# A nanobody against an Alistipes bactofilin

The starting design is a nanobody (VHH) modelled with all three CDR loops against the strands and adjoining loops of a bactofilin family protein from Alistipes. Every structure here, and every gain, loss or neutral result, is computed rather than measured.

Target: MKLFSKEESYISAKMRLYGDVETDADISIDGYIRGNVRSKKNVMLGASAHFEGNIESDTAMICGYFKGSITTKRIIEVRTPAVVIGDLISDSVRVESGVAIQGKIQAKTIQKDSSAEVRMVAEEELASAALAEAYAAEE

Starting design: QVQLVESGGGLVRTGGSLRLSCAASGSISRLSTFKWYRQAPGLQREWIATIYPDGTAKYASSVEGRFTGSRENEETVYLYLNNLEPEDTAVYYCEVFVLSQFEAYWGQGTQVTVSS

The two are predicted to dock like this:
Amino acid sequence: MKLFSKEESYISAKMRLYGDVETDADISIDGYIRGNVRSKKNVMLGASAHFEGNIESDTAMICGYFKGSITTKRIIEVRTPAVVIGDLISDSVRVESGVAIQGKIQAKTIQKDSSAEVRMVAEEELASAALAEAYAAEE
Amino acid sequence: QVQLVESGGGLVRTGGSLRLSCAASGSISRLSTFKWYRQAPGLQREWIATIYPDGTAKYASSVEGRFTGSRENEETVYLYLNNLEPEDTAVYYCEVFVLSQFEAYWGQGTQVTVSS
Repeated sequence: MKLFSKEESYISAKMRLYGDVETDADISIDGYIRGNVRSKKNVMLGASAHFEGNIESDTAMICGYFKGSITTKRIIEVRTPAVVIGDLISDSVRVESGVAIQGKIQAKTIQKDSSAEVRMVAEEELASAALAEAYAAEE
Repeated sequence: QVQLVESGGGLVRTGGSLRLSCAASGSISRLSTFKWYRQAPGLQREWIATIYPDGTAKYASSVEGRFTGSRENEETVYLYLNNLEPEDTAVYYCEVFVLSQFEAYWGQGTQVTVSS
């Protein structure tokens, strides 16, 4: 009986996952993933996370490093300190001021903070972030 | 329905410190993100900090180095206000984003007044 439980999946900051994850529940990711995540509900990529691959879900909130493709049914929201390289596909995309996005946004509605600009990020910046994450993972 | 209660505000002198608390009640999870805002009289509300589910935090440049956010548990966050200046006088608000609902909730605010 689950009258008072919250159904959630969690990938901690200490985890490195190579492969596919499929869940019927919300999933929060703070660790390293190279592969695909499919959720029937909401996905959160936390500020410490490093993701390479594809996300498919109902909604997604992106606050960490992401490289690949995100497809959602309803909304993708991107907030600081996110770094996104690749494609965002959804009905609606919201982008907070100051995030770094390099790639294609395909949506019916795109909302930006009134003071926000989507900007290209130099490849050196992205490479440096990836290198730092690799060193952290080696320890 | 989620309800938030901010507390810890008050009157302090320039250079003083305060600890603000934000406590959530209702259906909330460890996947929730908290934000702190403030609003001075006659000005627009200003974002000052975000505390993520993993416990990391991001700060506005106006307060970085002086304010520190922390997460005690799934329902409670703190904002430590150090080296306060009169310009920090405002009502401080907490917002929680609940991932399972993809919705944000706001508290009523707590007054911080910094005297010279």

Numbering is sequential along each chain, with no antibody scheme, and residues are the binder's unless marked as the target's. In CDR1, L31 lies against target E8 and S28. In CDR2, Y52 meets target A47, C63 and P81. From CDR3, F97, L99 and F102 cover a patch around target M44, M61 and I75. Each candidate is made from, and compared with, the working design, the highest-ranked sequence up to that point.

## CDR3 and the target's methionines

What happens when L99D puts an acidic side chain into CDR3?

Prediction: L99D ranks far lower and is dropped. Leucine rests against target N42 and M44, with a backbone hydrogen bond to the former, whereas the aspartate version has no reliable modelled position. Burying a charge beside methionine probably costs too much.

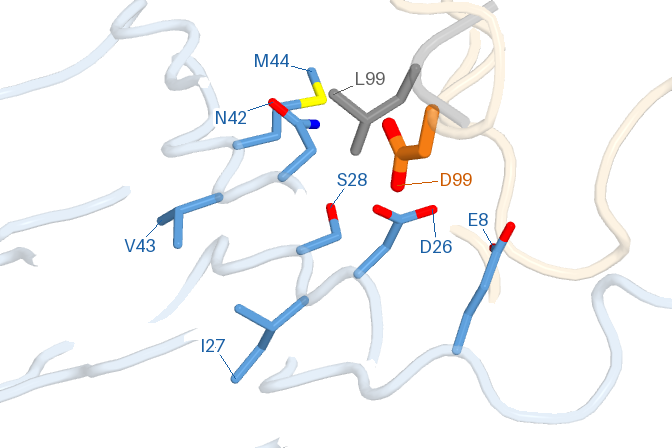
L99D near target N42 and M44, with the old side chain gray, the new one orange and target residues blue. These views use one predicted model apiece and draw its polar contacts as dashes; the discussion ignores those that don't recur across predictions.

How does F97Y, which adds a hydroxyl to a CDR3 ring, fare?

Prediction: With F97Y, computed binding goes down sharply, so phenylalanine stays. It lies against target M61, and with tyrosine the binder cannot be placed with confidence. The hydroxyl may lack room or a hydrogen-bond partner on this greasy surface.

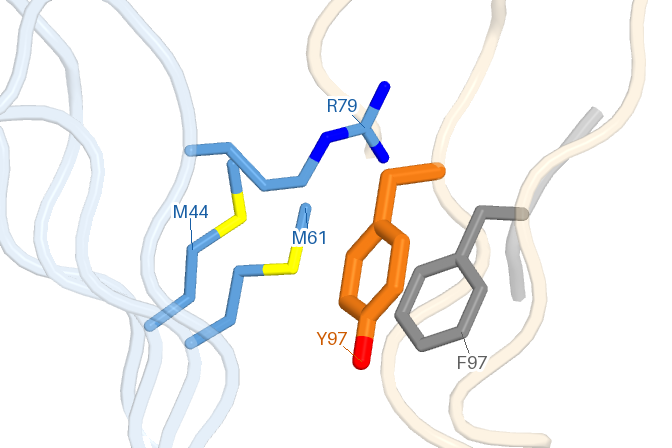
F97Y beside target M44, M61 and R79.

## CDR1, CDR2 and the target's loops

What follows from K58N, which shortens a CDR2 side chain and removes its charge?

Prediction: K58N is less likely to bind, by the model, and is set aside. Lysine only grazes target T80, yet the asparagine version has no dependable placement. So faint a contact does little to explain the loss.

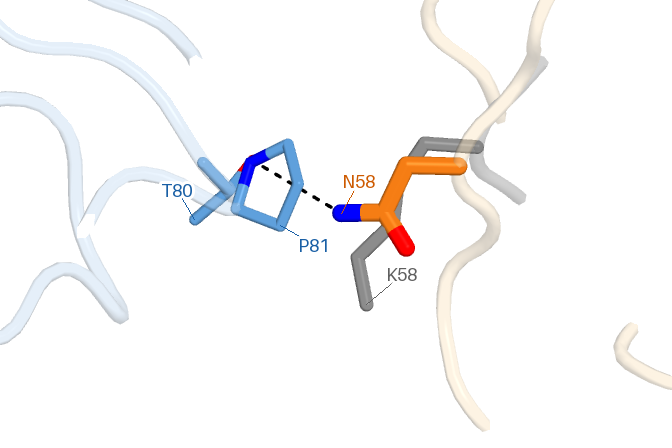
K58N near target T80 and P81.

What do S32N in CDR1 and T50W in CDR2 do together?

Prediction: Predicted affinity rises with S32N and T50W, and both enter the working design. Position 32 has no stable target contact before or after, while W50 just reaches target T80, which threonine does not. The binder also shifts, bringing L31 and P53 against target Y10 and L99 against target S28. This new seating may explain the gain, though this candidate cannot separate the two changes.

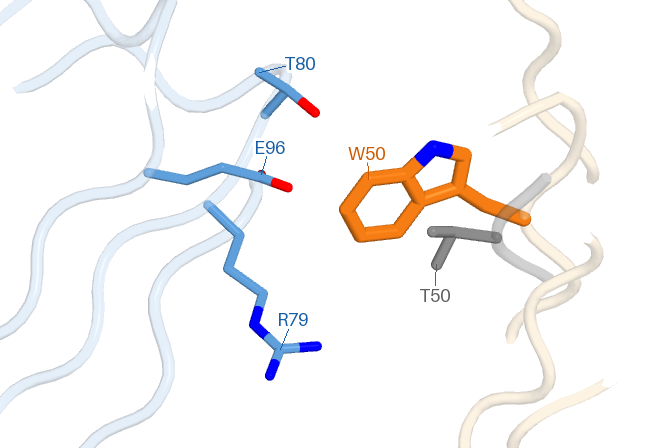
T50W with target R79, T80 and E96.

How does K35Y, trading a CDR1 charge for an aromatic ring, compare?

Prediction: K35Y ranks lower, and lysine remains. Lysine sits near the like charge of target R79, whereas tyrosine brushes target M44 and C63. Y37 gains a hydrogen bond to target R79, but Y52 leaves target A47. Any relief from repulsion seems insufficient, perhaps because lysine can also pair with target E96, as in the starting design.

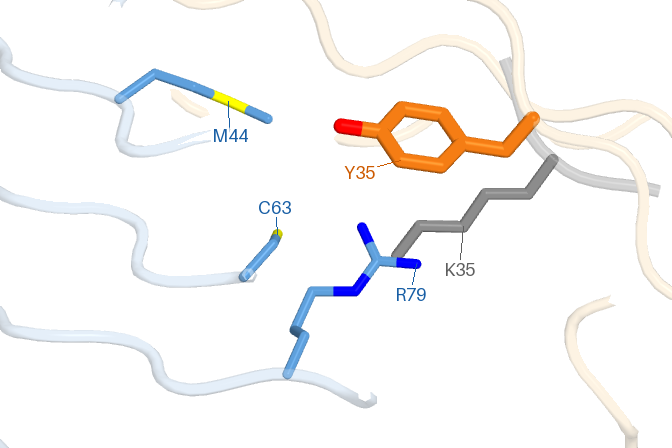
K35Y among target M44, C63 and R79.

What is the effect of Y52N, a smaller polar residue in CDR2?

Prediction: Computed binding goes up with Y52N, which is carried forward. Tyrosine leans on target A47; asparagine instead sits against target D30 and hydrogen-bonds to target S48. A compact amide appears better matched to these polar neighbours.

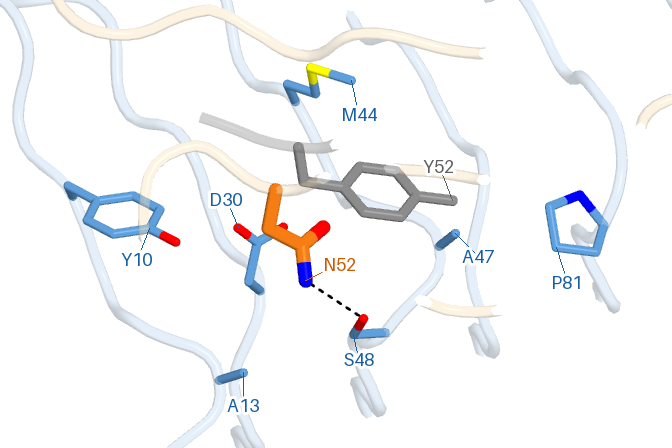
Y52N with target D30, A47 and S48.

## CDR3 and CDR2 across the binding face

How does a positive charge in CDR3, from F97R, affect the design?

Prediction: F97R is predicted to be very harmful and is discarded. Like phenylalanine, arginine contacts target M44 and M61, but it brings its charge close to target R79. Although L99 gains target Y10, it loses target D26 and its backbone hydrogen bond to target N42, and T33 leaves target M44. Repulsion and disturbed packing are plausible causes.

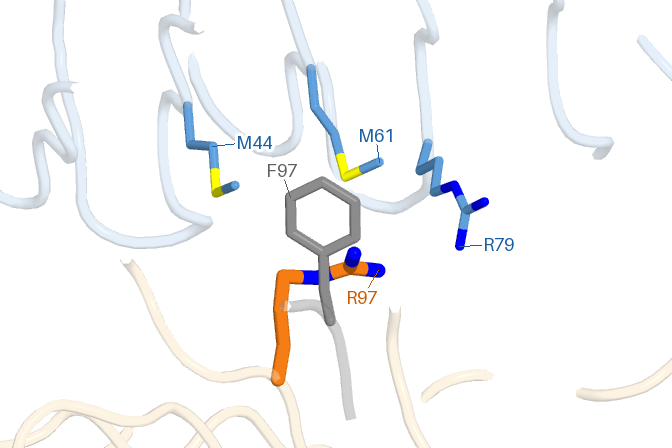
F97R beside target M44, M61 and R79.

Does S100T, which adds a methyl group in CDR3, alter the ranking?

Prediction: S100T ranks about the same, and the working design keeps serine. Either residue only skims target D26 and N42, so the methyl presumably has little to engage or disturb.

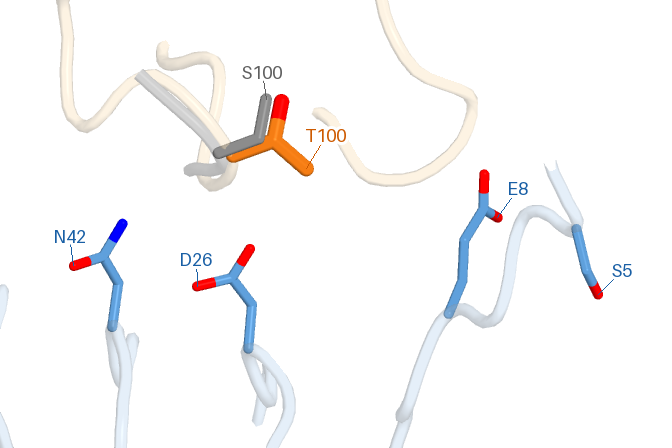
S100T near target D26 and N42.

What happens when W50T and N52Y restore the starting CDR2?

Prediction: Predicted affinity falls steeply with W50T and N52Y, so neither is kept. In the working design, W50 now lies against target M44, A47 and C63, while threonine makes no lasting contact. Y52 exchanges asparagine's hydrogen bond to target S48 for glancing contacts with target Y10, D30 and A47. The gap exceeds that seen for position 52 alone, suggesting that tryptophan contributes too.

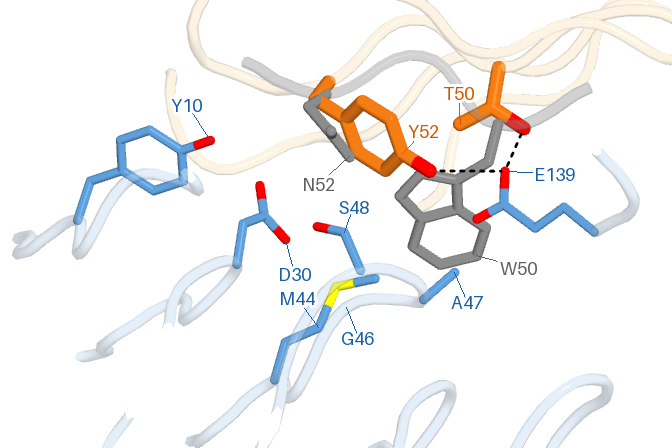
W50T and N52Y with target D30, M44, A47 and S48.

How does F102V, replacing a CDR3 ring with a short branched side chain, fare?

Prediction: F102V ranks far lower and is rejected. Phenylalanine spans target N42, T59, A60, M61 and I75, but valine scarcely reaches target N42, and T33 loses target M44. Valine is hydrophobic too, yet apparently too short to cover this patch.

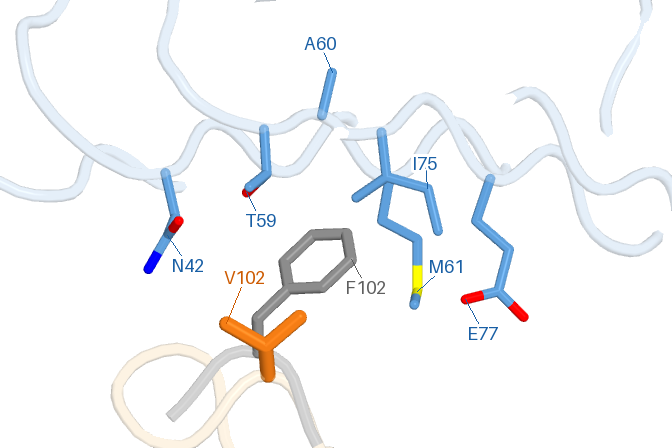
F102V facing target N42, T59, M61 and I75.

What does the charge reversal E103R do in CDR3?

Prediction: E103R ranks far higher and joins the working design. Neither side chain holds a stable contact with the target. Elsewhere, W50 gains a hydrogen bond to the backbone of target T80 and leaves target M44. The contacts do not readily explain so large a gain; an indirect effect on loop shape or overall charge is possible.

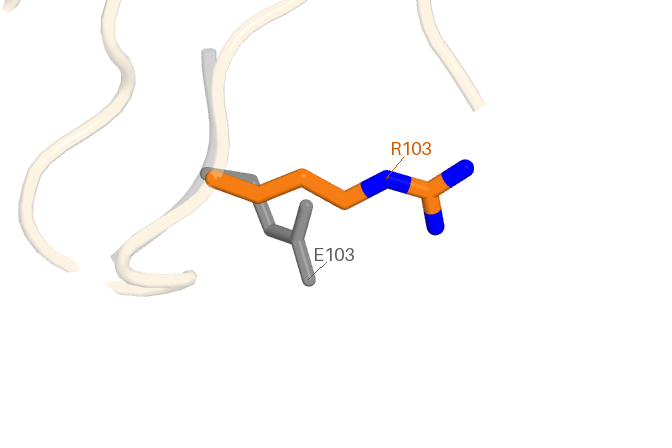
E103R, with no target residue close enough to be drawn.

How does an aromatic ring in CDR2, from K58Y, compare with lysine?

Prediction: K58Y makes the design much less likely to bind, by the model, so lysine stays. Its contact with target A47 gives way to tyrosine's with target S48. R45 gains a salt bridge to target E96 and W50 regains target M44, but W47's contact and W50's hydrogen bond with target T80 disappear, as does L99's contact with target I27. The ring may unsettle the fit around that target loop.

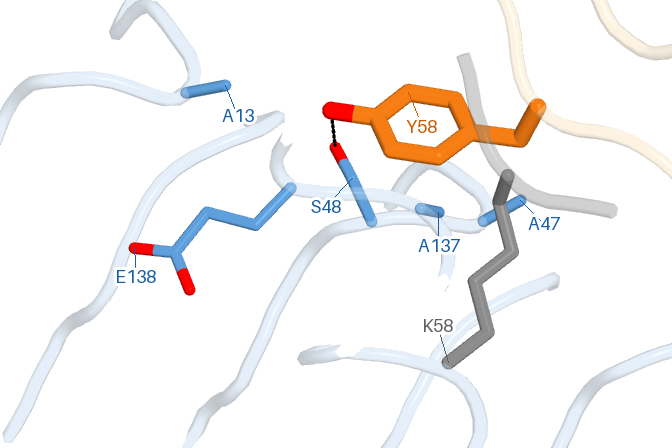
K58Y near target A47 and S48.

What follows when F102Q places an amide in CDR3?

Prediction: Computed binding goes far down with F102Q, which is not retained. Glutamine hydrogen-bonds to target N42, T59 and R74 but gives up the ring's contacts with target A60, M61 and I75. Among other shifts, W50 loses its bond to target T80. The new polar bonds, which compete with water, seem a poor trade for broad nonpolar contact.

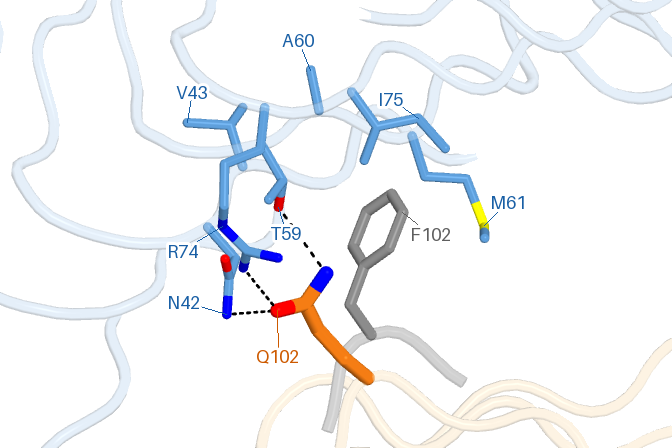
F102Q with target N42, T59, M61, R74 and I75.

## CDR1 and CDR2 around target Y10

What do L31F in CDR1 and A57P in CDR2 do as a pair?

Prediction: Together, L31F and A57P rank far lower, and both are dropped. F31 keeps leucine's contacts with target E8 and Y10 but loses target S28, while P57 loses alanine's faint touch on target S48. New contacts appear, including a hydrogen bond from S29 to target E8, but the K35 salt bridge to target E96 and the W50 bond to target T80 break. Either the bulkier ring or the rigid proline could be responsible.

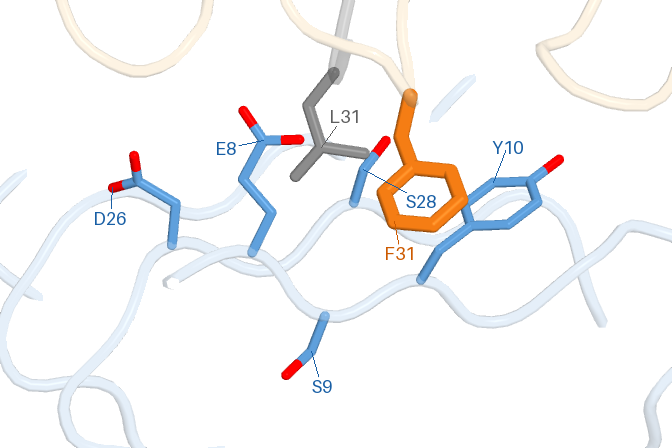
L31F beside target E8, Y10 and S28.

How does L31W fare as a single change in CDR1?

Prediction: L31W is predicted to be strongly harmful, leaving leucine in place. Tryptophan also contacts target E8 and Y10 without target S28, and W50 again loses its bond to target T80. With position 57 untouched, this suggests that aromatic bulk at 31 can by itself disturb the fit.

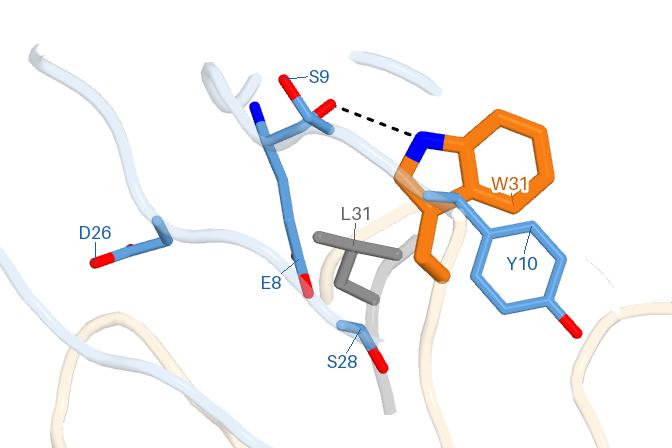
L31W beside target E8, Y10 and S28.

What is the effect of P53M, a flexible side chain in place of a CDR2 proline?

Prediction: Predicted affinity falls with P53M, and proline is kept. Both residues touch target Y10, but with methionine, L31's contact and D54's hydrogen bond to that tyrosine are lost, despite gains elsewhere. Proline may hold the loop in a shape that serves its neighbours.

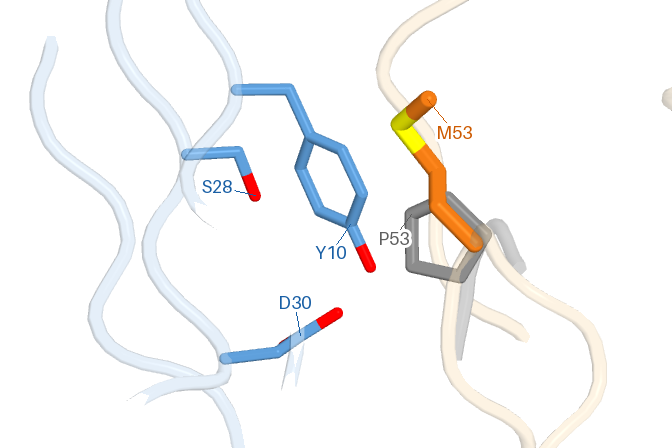
P53M near target Y10, S28 and D30.

## The whole interface

The best design carries S32N, T50W, Y52N and E103R. It ranks far higher than the start, and its interface is predicted with confidence.

Final design: QVQLVESGGGLVRTGGSLRLSCAASGSISRLNTFKWYRQAPGLQREWIAWINPDGTAKYASSVEGRFTGSRENEETVYLYLNNLEPEDTAVYYCEVFVLSQFRAYWGQGTQVTVSS

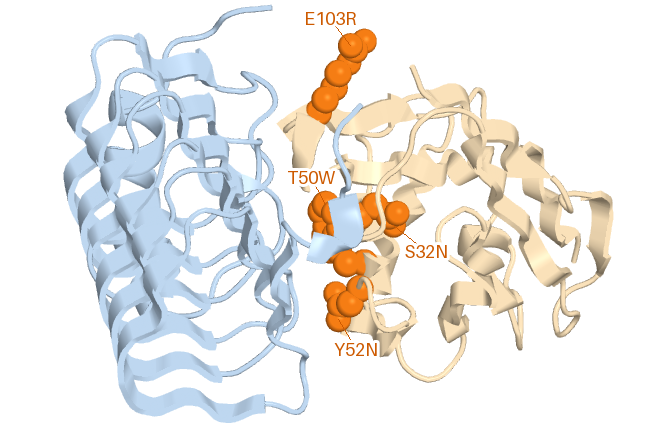
The final complex, with the target pale blue, the binder pale orange and side chains that differ from the start as orange spheres.

The predictions favor a nonpolar CDR3 core: F97 over target M44 and M61, L99 across target D26 to S28, N42 and M44, and a broad F102 ring reaching target M61 and I75. In CDR2 they favor a large W50 against target A47, C63 and R79, bonded to the backbone of target T80, beside a small polar N52 bonded to target S48. L31, P53 and D54 gather around target Y10, while K35 and E95 form salt bridges with target E96 and R79, respectively. Arginine is preferred to glutamate at 103 despite making no stable contact, and position 100 accepts serine or threonine.

By the same predictions, the things to avoid are charge at 97 or 99, a hydroxyl on the ring at 97, a short or polar side chain at 102, tryptophan at 31, and the tested replacements of K35, P53 and K58.